User: The target is TsaE, a tRNA threonylcarbamoyladenosine biosynthesis protein from Candidatus Firestonebacteria: MTILHKTNSQAETVKLGEVLGKTLKSGSIVALIGDLGAGKTYLTKGIVKGLGLKAAVRSPTFVIMNIYPGKMPVFHYDCYRLKDESEMEKLGYEEYFYGSGVTVIEWADRIPGIIPKTAVKVDFKIGKDNKREIRIRTNDKLQRTILRGLSI

The starting design is a 94-residue minibinder: MRFEDKAEFIFDYFYKNYLENGGRVSRDEVQNALMVLIFQFSRSRGIPIPNGKKDEIAYELLDEVFEIIKNKSPEEAKRRVLEIVRSKVERYRQ

Here is the predicted structure of the unmutated complex.
């Protein structure tokens, strides 16, 4: 089952990320898929905020991952420049994915064999008039929690 | 050893991107790379360091590591940076 949510601004995408972030637990993995400028980093900023962390969120440049520290840190991957999945193994991804933090992965479609089936999958499309269509695929329990958080 | 190999690969990956960026890197970017190395050494050696403390360690090492990256050969920078981080993390073993 899929949540389809439309946003009209970066602030609304950050707010969706905040709702999602409040639902996440240690070991949660969020896979983000969408074109450049679709809002992946804004959603990530929201997730970091929803987990109660204060950090300047930006896509990683020199290492594959930024770490936003805290009791439950966020491991923010950007796989855009990844050569192939074997580099993920060499970079030691398992210690982060299955550790005591939340993992958020931009361009997750570049590492499909590594993304676990239990990951929260988020697909972004750029719609008309600068709107964003954001599809969230996860288990039924988490879907209900997210929908309640969006109801105001 | 796989744990040491991963830290070496992390540094090599960083350094390749640093060179591709014309040998330019900000202090924030170096601090983040240090964070990644500290997490790697802490986990691979089984040394429990609170996550907030890892951030402080990265900040404490930043000036020295930044200068090493800018001023030393690739091989010397790699050797010194990995040893500095490893040694600092090892002090938390107990």
């Amino acid at each position: 089952m899929t949540i389809l949510h439309k946003t009209n601004s970066q602030a609304e995408t950050v707010k969706l990320g905040e709702v999602l972030g409040k639902t996440l637990k240690s070991g949660s993995i969020v896979a983000l898929i969408g074109d450049l400028g679709a809002g992946k980093t804004y959603l990530t900023k929201g997730i970091v905020k929803g987990l109660g962390l204060k950090a300047a969120v930006r896509s990683p440049t020199f290492v594959i991952m930024n770490i936003y520290p805290g009791k439950m840190p966020v491991f923010h991957y950007d796989c855009y420049r990844l050569k192939d999945e074997s580099e993920m193994e060499k970079l030691g991804y398992e210690e982060y994915f299955y550790g005591s933090g939340v993992t958020v992965i931009e361009w997750a479609d570049r590492i499909p064999g590594i993304i676990p089936k239990t990951a929260v999958k988020v697909d972004f499309k750029i719609g008309k008039d600068n709107k964003r269509e954001i599809r969230i695929r996860t288990n039924d329990k988490l879907q209900r929690t997210i929908l309640r958080g969006l109801s105001i | 050893m796989r744990f040491e190999d991963k830290a070496e690969f992390i540094f090599d990956y960083f350094y390749k991107n640093y060179l591709e960026n014309g040998g330019r890197v900000s202090r924030d970017e170096v601090q983040n790379a240090l964070m990644v190395l500290i997490f790697q050494f802490s986990r691979s050696r089984g040394i429990p360091i609170p996550n907030g403390k890892k951030d402080e360690i990265a900040y404490e090492l930043l000036d020295e590591v930044f200068e090493i990256i800018k001023n030393k050969s690739p091989e010397e920078a790699k050797r010194r940076v990995l040893e500095i981080v490893r040694s600092k993390v090892e002090r938390y073993r107990q």

How does it sit?

Reply: Binder helix 1 lies against the target's Phe62, Val63 and Leu91. Helix 2 covers target Met65, Ile67, Phe75 and Tyr96, while helix 3 touches Pro69 and Pro73. Throughout, residues mentioned with numbers above 55 are the target's, and the rest are the binder's.

Each effect reflects how a structure prediction model rates the interface, so structures and outcomes alike are computed, not measured.

User: What does N51F do in helix 3?

Reply: It is predicted to weaken binding. Asn51 rests on target Pro73, whereas the phenylalanine meets Pro69, exchanging one contact for another.

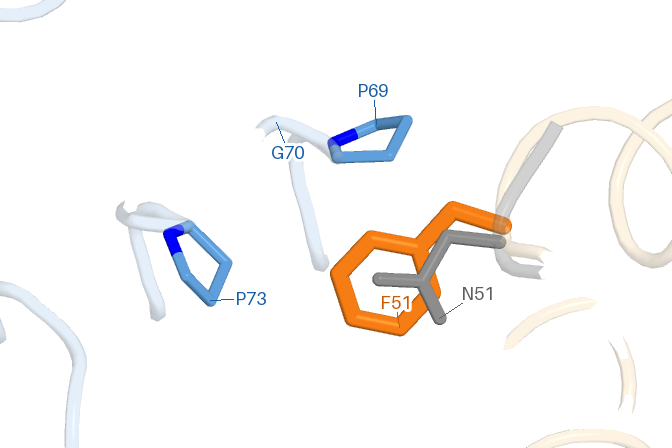
N51F near target Pro69 and Pro73, old binder overlaid on the new pose, with the old side chain gray, the new orange and target residues blue. Only one of the repeated predictions is pictured each time, with dashes for its possible hydrogen bonds; the text goes by what most predictions agree on, which may be fewer bonds.

User: And N21R, in helix 1?

Reply: A predicted loss. Arginine still touches target Phe62, but binder Phe14 and Tyr18 leave that ring, so the longer, charged chain may disturb the packing around it.

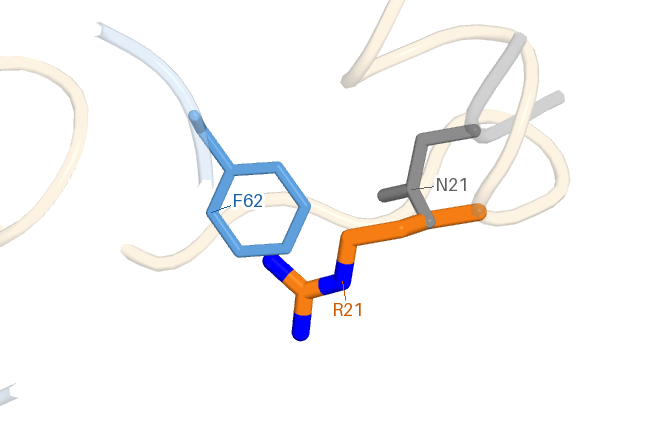
N21R beside target Phe62.

User: How about I10T/F39Q, spanning helices 1 and 2?

Reply: The pair is predicted to weaken binding. Thr10 only grazes target Leu91, which isoleucine packs against. Gln39 keeps Ile67 but gives up Pro73, Phe75 and Tyr96. Both mutations put polar groups against hydrophobic surface, so either could be responsible.

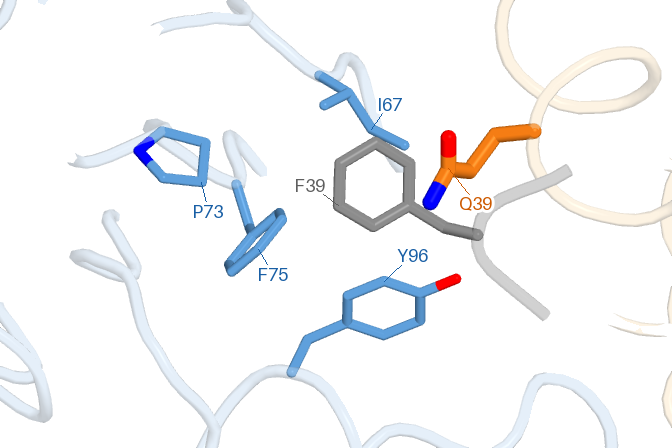
F39Q with target Ile67, Pro73, Phe75 and Tyr96.

User: What if N21R/F39Q/N51F are combined?

Reply: The predicted loss is large. No reliable pose emerges, so new contacts cannot be described. The earlier setbacks may be compounding.

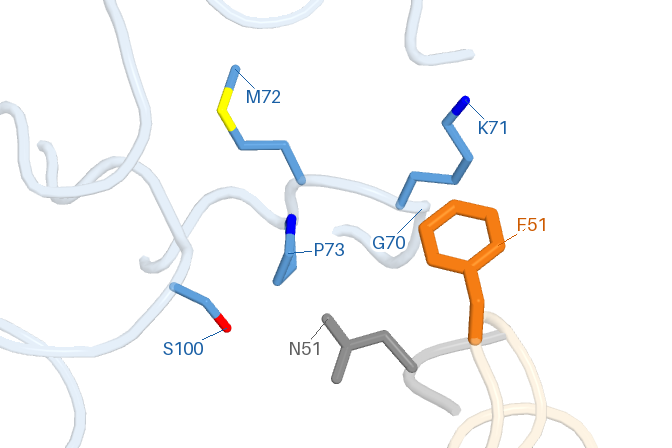
N51F near target Gly70 and Pro73, with the variant overlaid on the earlier design's pose.

User: What about three aromatics in helices 2 and 3, M35Y/N51F/D55Y?

Reply: This candidate is predicted to weaken binding. Tyr35 keeps methionine's contact with target Ile67, and Phe51 adds Pro69 to Pro73. Tyr55, however, loses aspartate's contact with Pro69 and finds no stable partner.

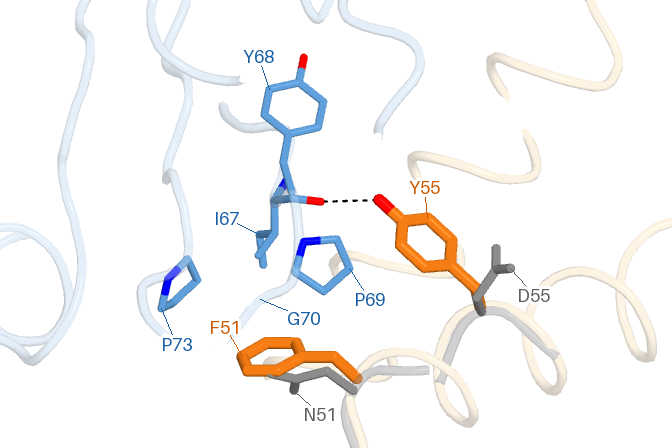
N51F/D55Y near target Pro69 and Pro73, with the old binder overlaid on the new pose.

User: How does K6R/Y18T fare in helix 1?

Reply: It brings a predicted loss. Arg6 retains target Gly92 and adds a salt bridge to Glu95, but Thr18 hardly reaches Phe62, and binder Phe14 and Val25 also leave it. Thinner cover on that ring may outweigh the bridge.

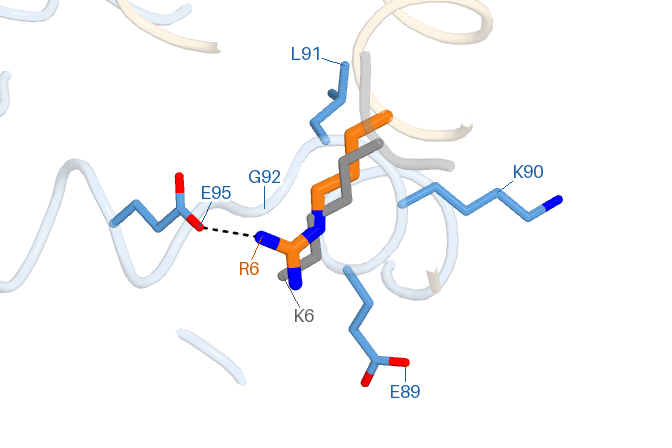
K6R with target Gly92 and Glu95.

User: And V36M, in helix 2?

Reply: Binding is predicted to weaken. Valine packs against target Met65 and Ile67. Methionine keeps Met65 and the backbone hydrogen bond to Tyr96 but loses Ile67, suggesting that a compact, branched shape fits better.

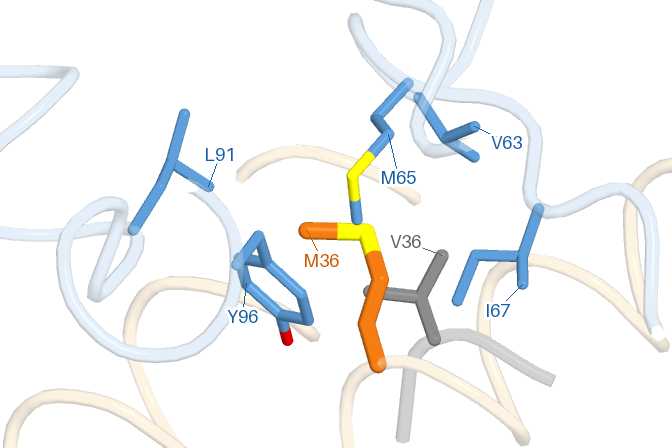
V36M among target Met65, Ile67 and Tyr96.

User: What happens with K6R/I10T?

Reply: The result is a predicted loss. Arg6 gains contact with target Leu91 and bridges to Glu95, while Thr10 mostly lets go of Leu91. Losing isoleucine's hydrophobic bulk may matter, though neither mutation appears alone.

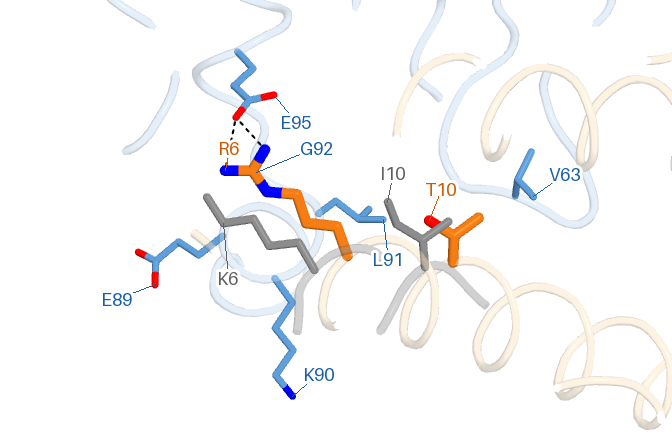
K6R/I10T near target Val63, Leu91 and Glu95.

User: What about R45L/D55S, in helices 2 and 3?

Reply: A predicted gain, making this the working design. Position 45 has no lasting target contact either way, and Ser55 touches Pro69 less than aspartate does. Binder Lys6 bridges to Glu95 and Phe9 reaches Glu87, but both also occur in losing candidates, so the contacts leave the gain unexplained.

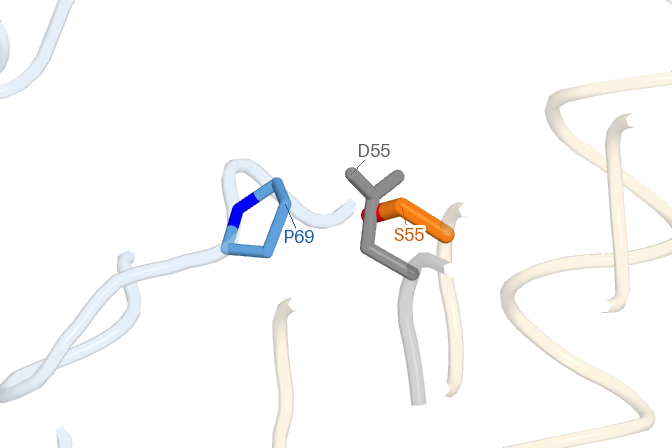
D55S beside target Pro69.

User: On that background, what does V36M/F39M do?

Reply: It is predicted to weaken binding greatly. Met36 again loses target Ile67. Met39 keeps all of phenylalanine's partners, Ile67, Phe75 and Tyr96, though a flexible chain may fill that space less well than a ring.

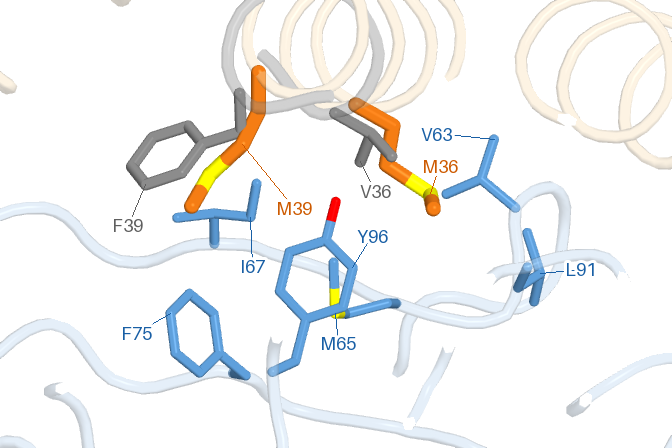
V36M/F39M among target Met65, Ile67, Phe75 and Tyr96.

User: And V36T?

Reply: The predicted loss is large. Threonine hydrogen-bonds to the backbone of target Met65 but forfeits valine's packing on Val63, Met65 and Ile67. Since the two side chains are similarly shaped, polarity is the likely problem.

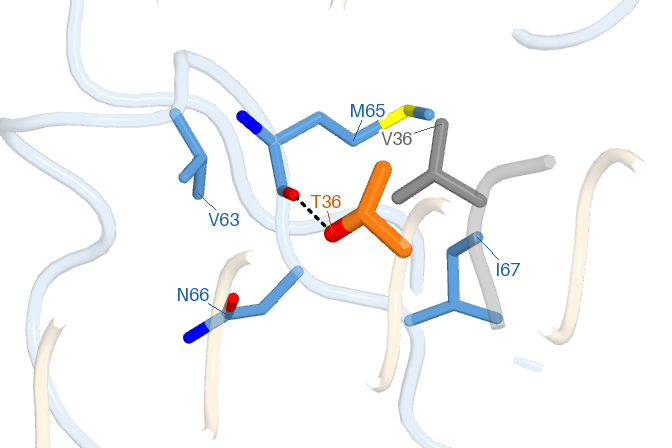
V36T with target Val63, Met65 and Ile67.

User: How about N17W/R24I/N32Q, across helix 1, the loop and helix 2?

Reply: Together they give a predicted loss. Trp17 touches target Phe62 and Arg81 but drops asparagine's hydrogen bond to the Phe62 backbone. Position 24 still only brushes Phe62, and Gln32 trades a hydrogen bond with Asn66 for one with the Ile67 backbone. Their effects cannot be separated.

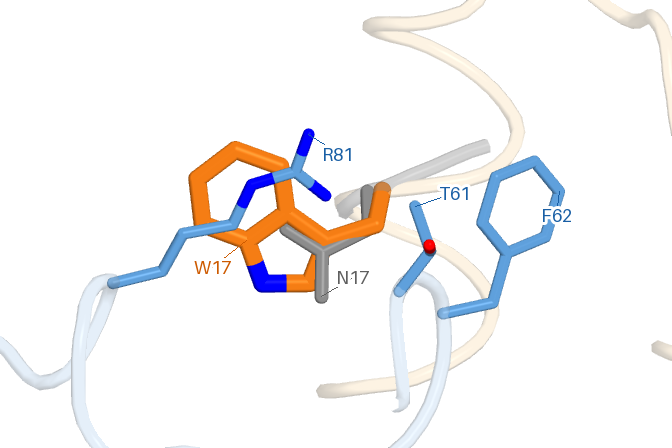
N17W near target Thr61, Phe62 and Arg81.

User: What does the charge reversal K6E do?

Reply: It is predicted to weaken binding. Lysine's contact with target Gly92 and salt bridge to Glu95 vanish, leaving glutamate against Lys90. An acid probably sits poorly so near Glu95.

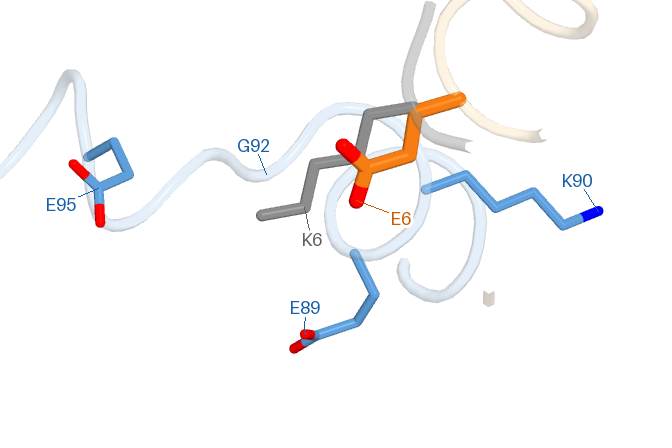
K6E near target Lys90, Gly92 and Glu95.

User: And R43L, in helix 2?

Reply: This mutation is predicted to strengthen binding and joins the working design. Arginine touches target Glu95 and Tyr96 and hydrogen-bonds to the Glu95 backbone; leucine keeps only Tyr96. A nonpolar side chain may suit that aromatic edge enough to offset the lost bond.

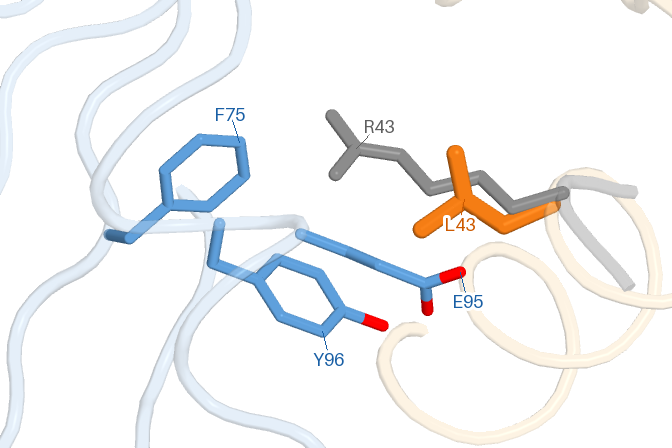
R43L with target Phe75, Glu95 and Tyr96.

User: What does M35Y/N51F do now?

Reply: Predicted binding is essentially unchanged, so neither is kept. Tyr35 adds target Ile67 to methionine's Pro69 contact, while Phe51 swaps a hydrogen bond to the Gly70 backbone for packing on Gly70 and Lys71. These changes may offset each other.

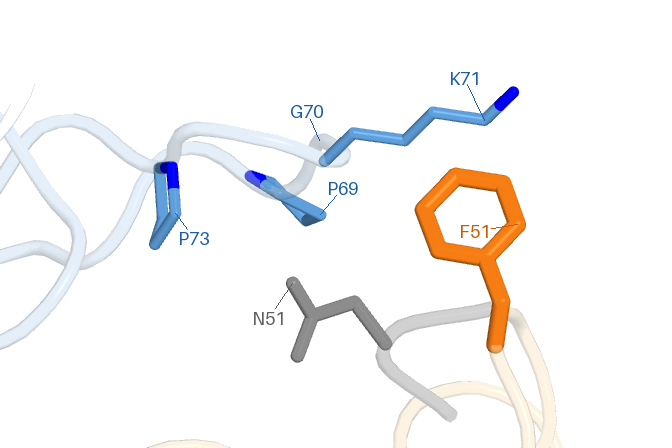
N51F near target Pro69, Gly70 and Lys71.

User: And M1S/D5E/M35Y, which also alters the N-terminus?

Reply: A predicted gain, and all three enter the working design. Position 1 stays off the target, Glu5 now grazes Lys90, and Tyr35 packs on Ile67 instead of Pro69. Binder Phe9 also reaches Ile64, and Lys16 pairs with Glu87. A ring plausibly suits Ile67, but no single mutation can be credited.

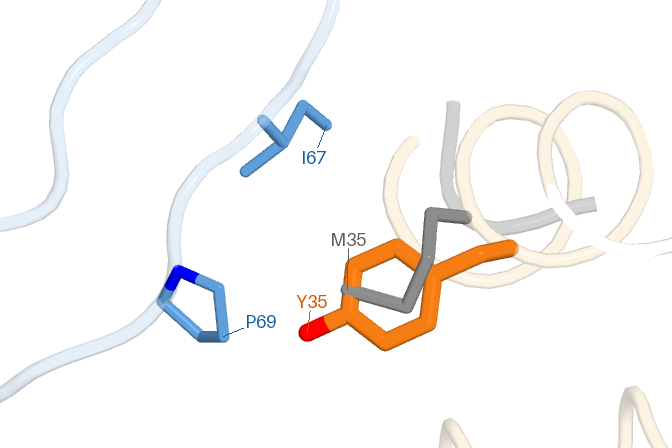
M35Y with target Ile67 and Pro69.

User: What does N21R do in this setting?

Reply: It produces a large predicted loss. Arginine retains target Phe62, but binder Phe14 and Val25 come away from it. Phe14 loses that contact on both backgrounds, which suggests crowding around the ring.

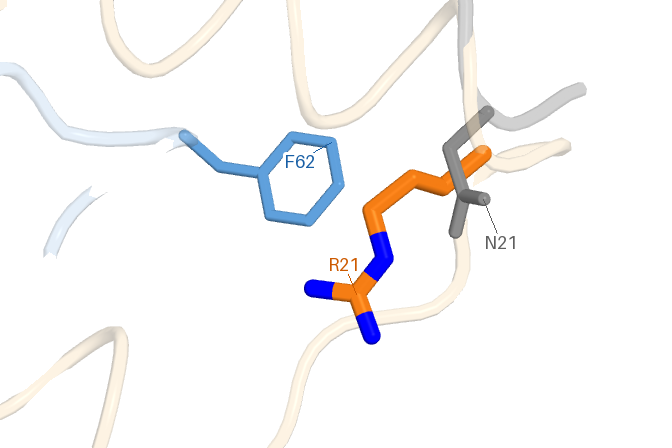
N21R next to target Phe62.

User: Which design comes out best overall?

Reply: The one carrying M1S/D5E/M35Y/R43L/R45L/D55S, with a confidently modelled interface and a large predicted gain over the start: SRFEEKAEFIFDYFYKNYLENGGRVSRDEVQNALYVLIFQFSLSLGIPIPNGKKSEIAYELLDEVFEIIKNKSPEEAKRRVLEIVRSKVERYRQ

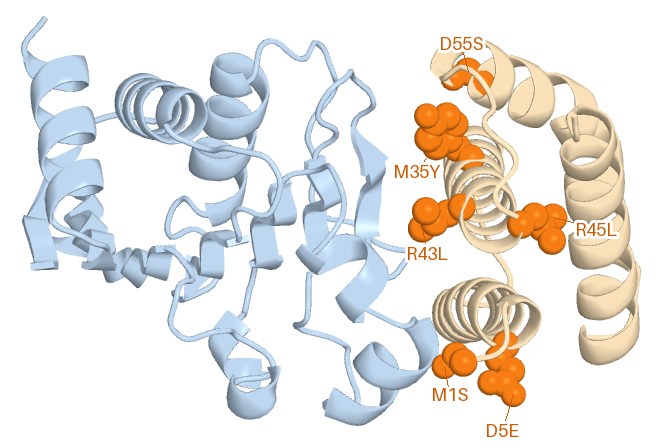
The final complex, target pale blue and binder pale orange, with side chains differing from the start as orange spheres.

User: So what does this target want from a binder?

Reply: The predictions favor hydrophobic cover over the target's Val63, Ile67, Phe75 and Tyr96. Binder position 36 does best with compact, nonpolar valine, and leucine beats arginine at 43. Phe39 and Tyr35 complete that surface, though their evidence comes from combined mutations.

Along helix 1, they favor Phe9 and Ile10 against target Leu91, and a positive residue at 6 facing Glu95. Target Phe62 is surrounded by binder Tyr13, Phe14, Asn17, Asn21 and Val25, with small, neutral asparagine preferred to arginine at 21.

The changes to avoid are threonine or methionine at 36, arginine at 21 and glutamate at 6, and probably polar replacements at 10 and 39. Added aromatic bulk in helix 3 shows no predicted benefit.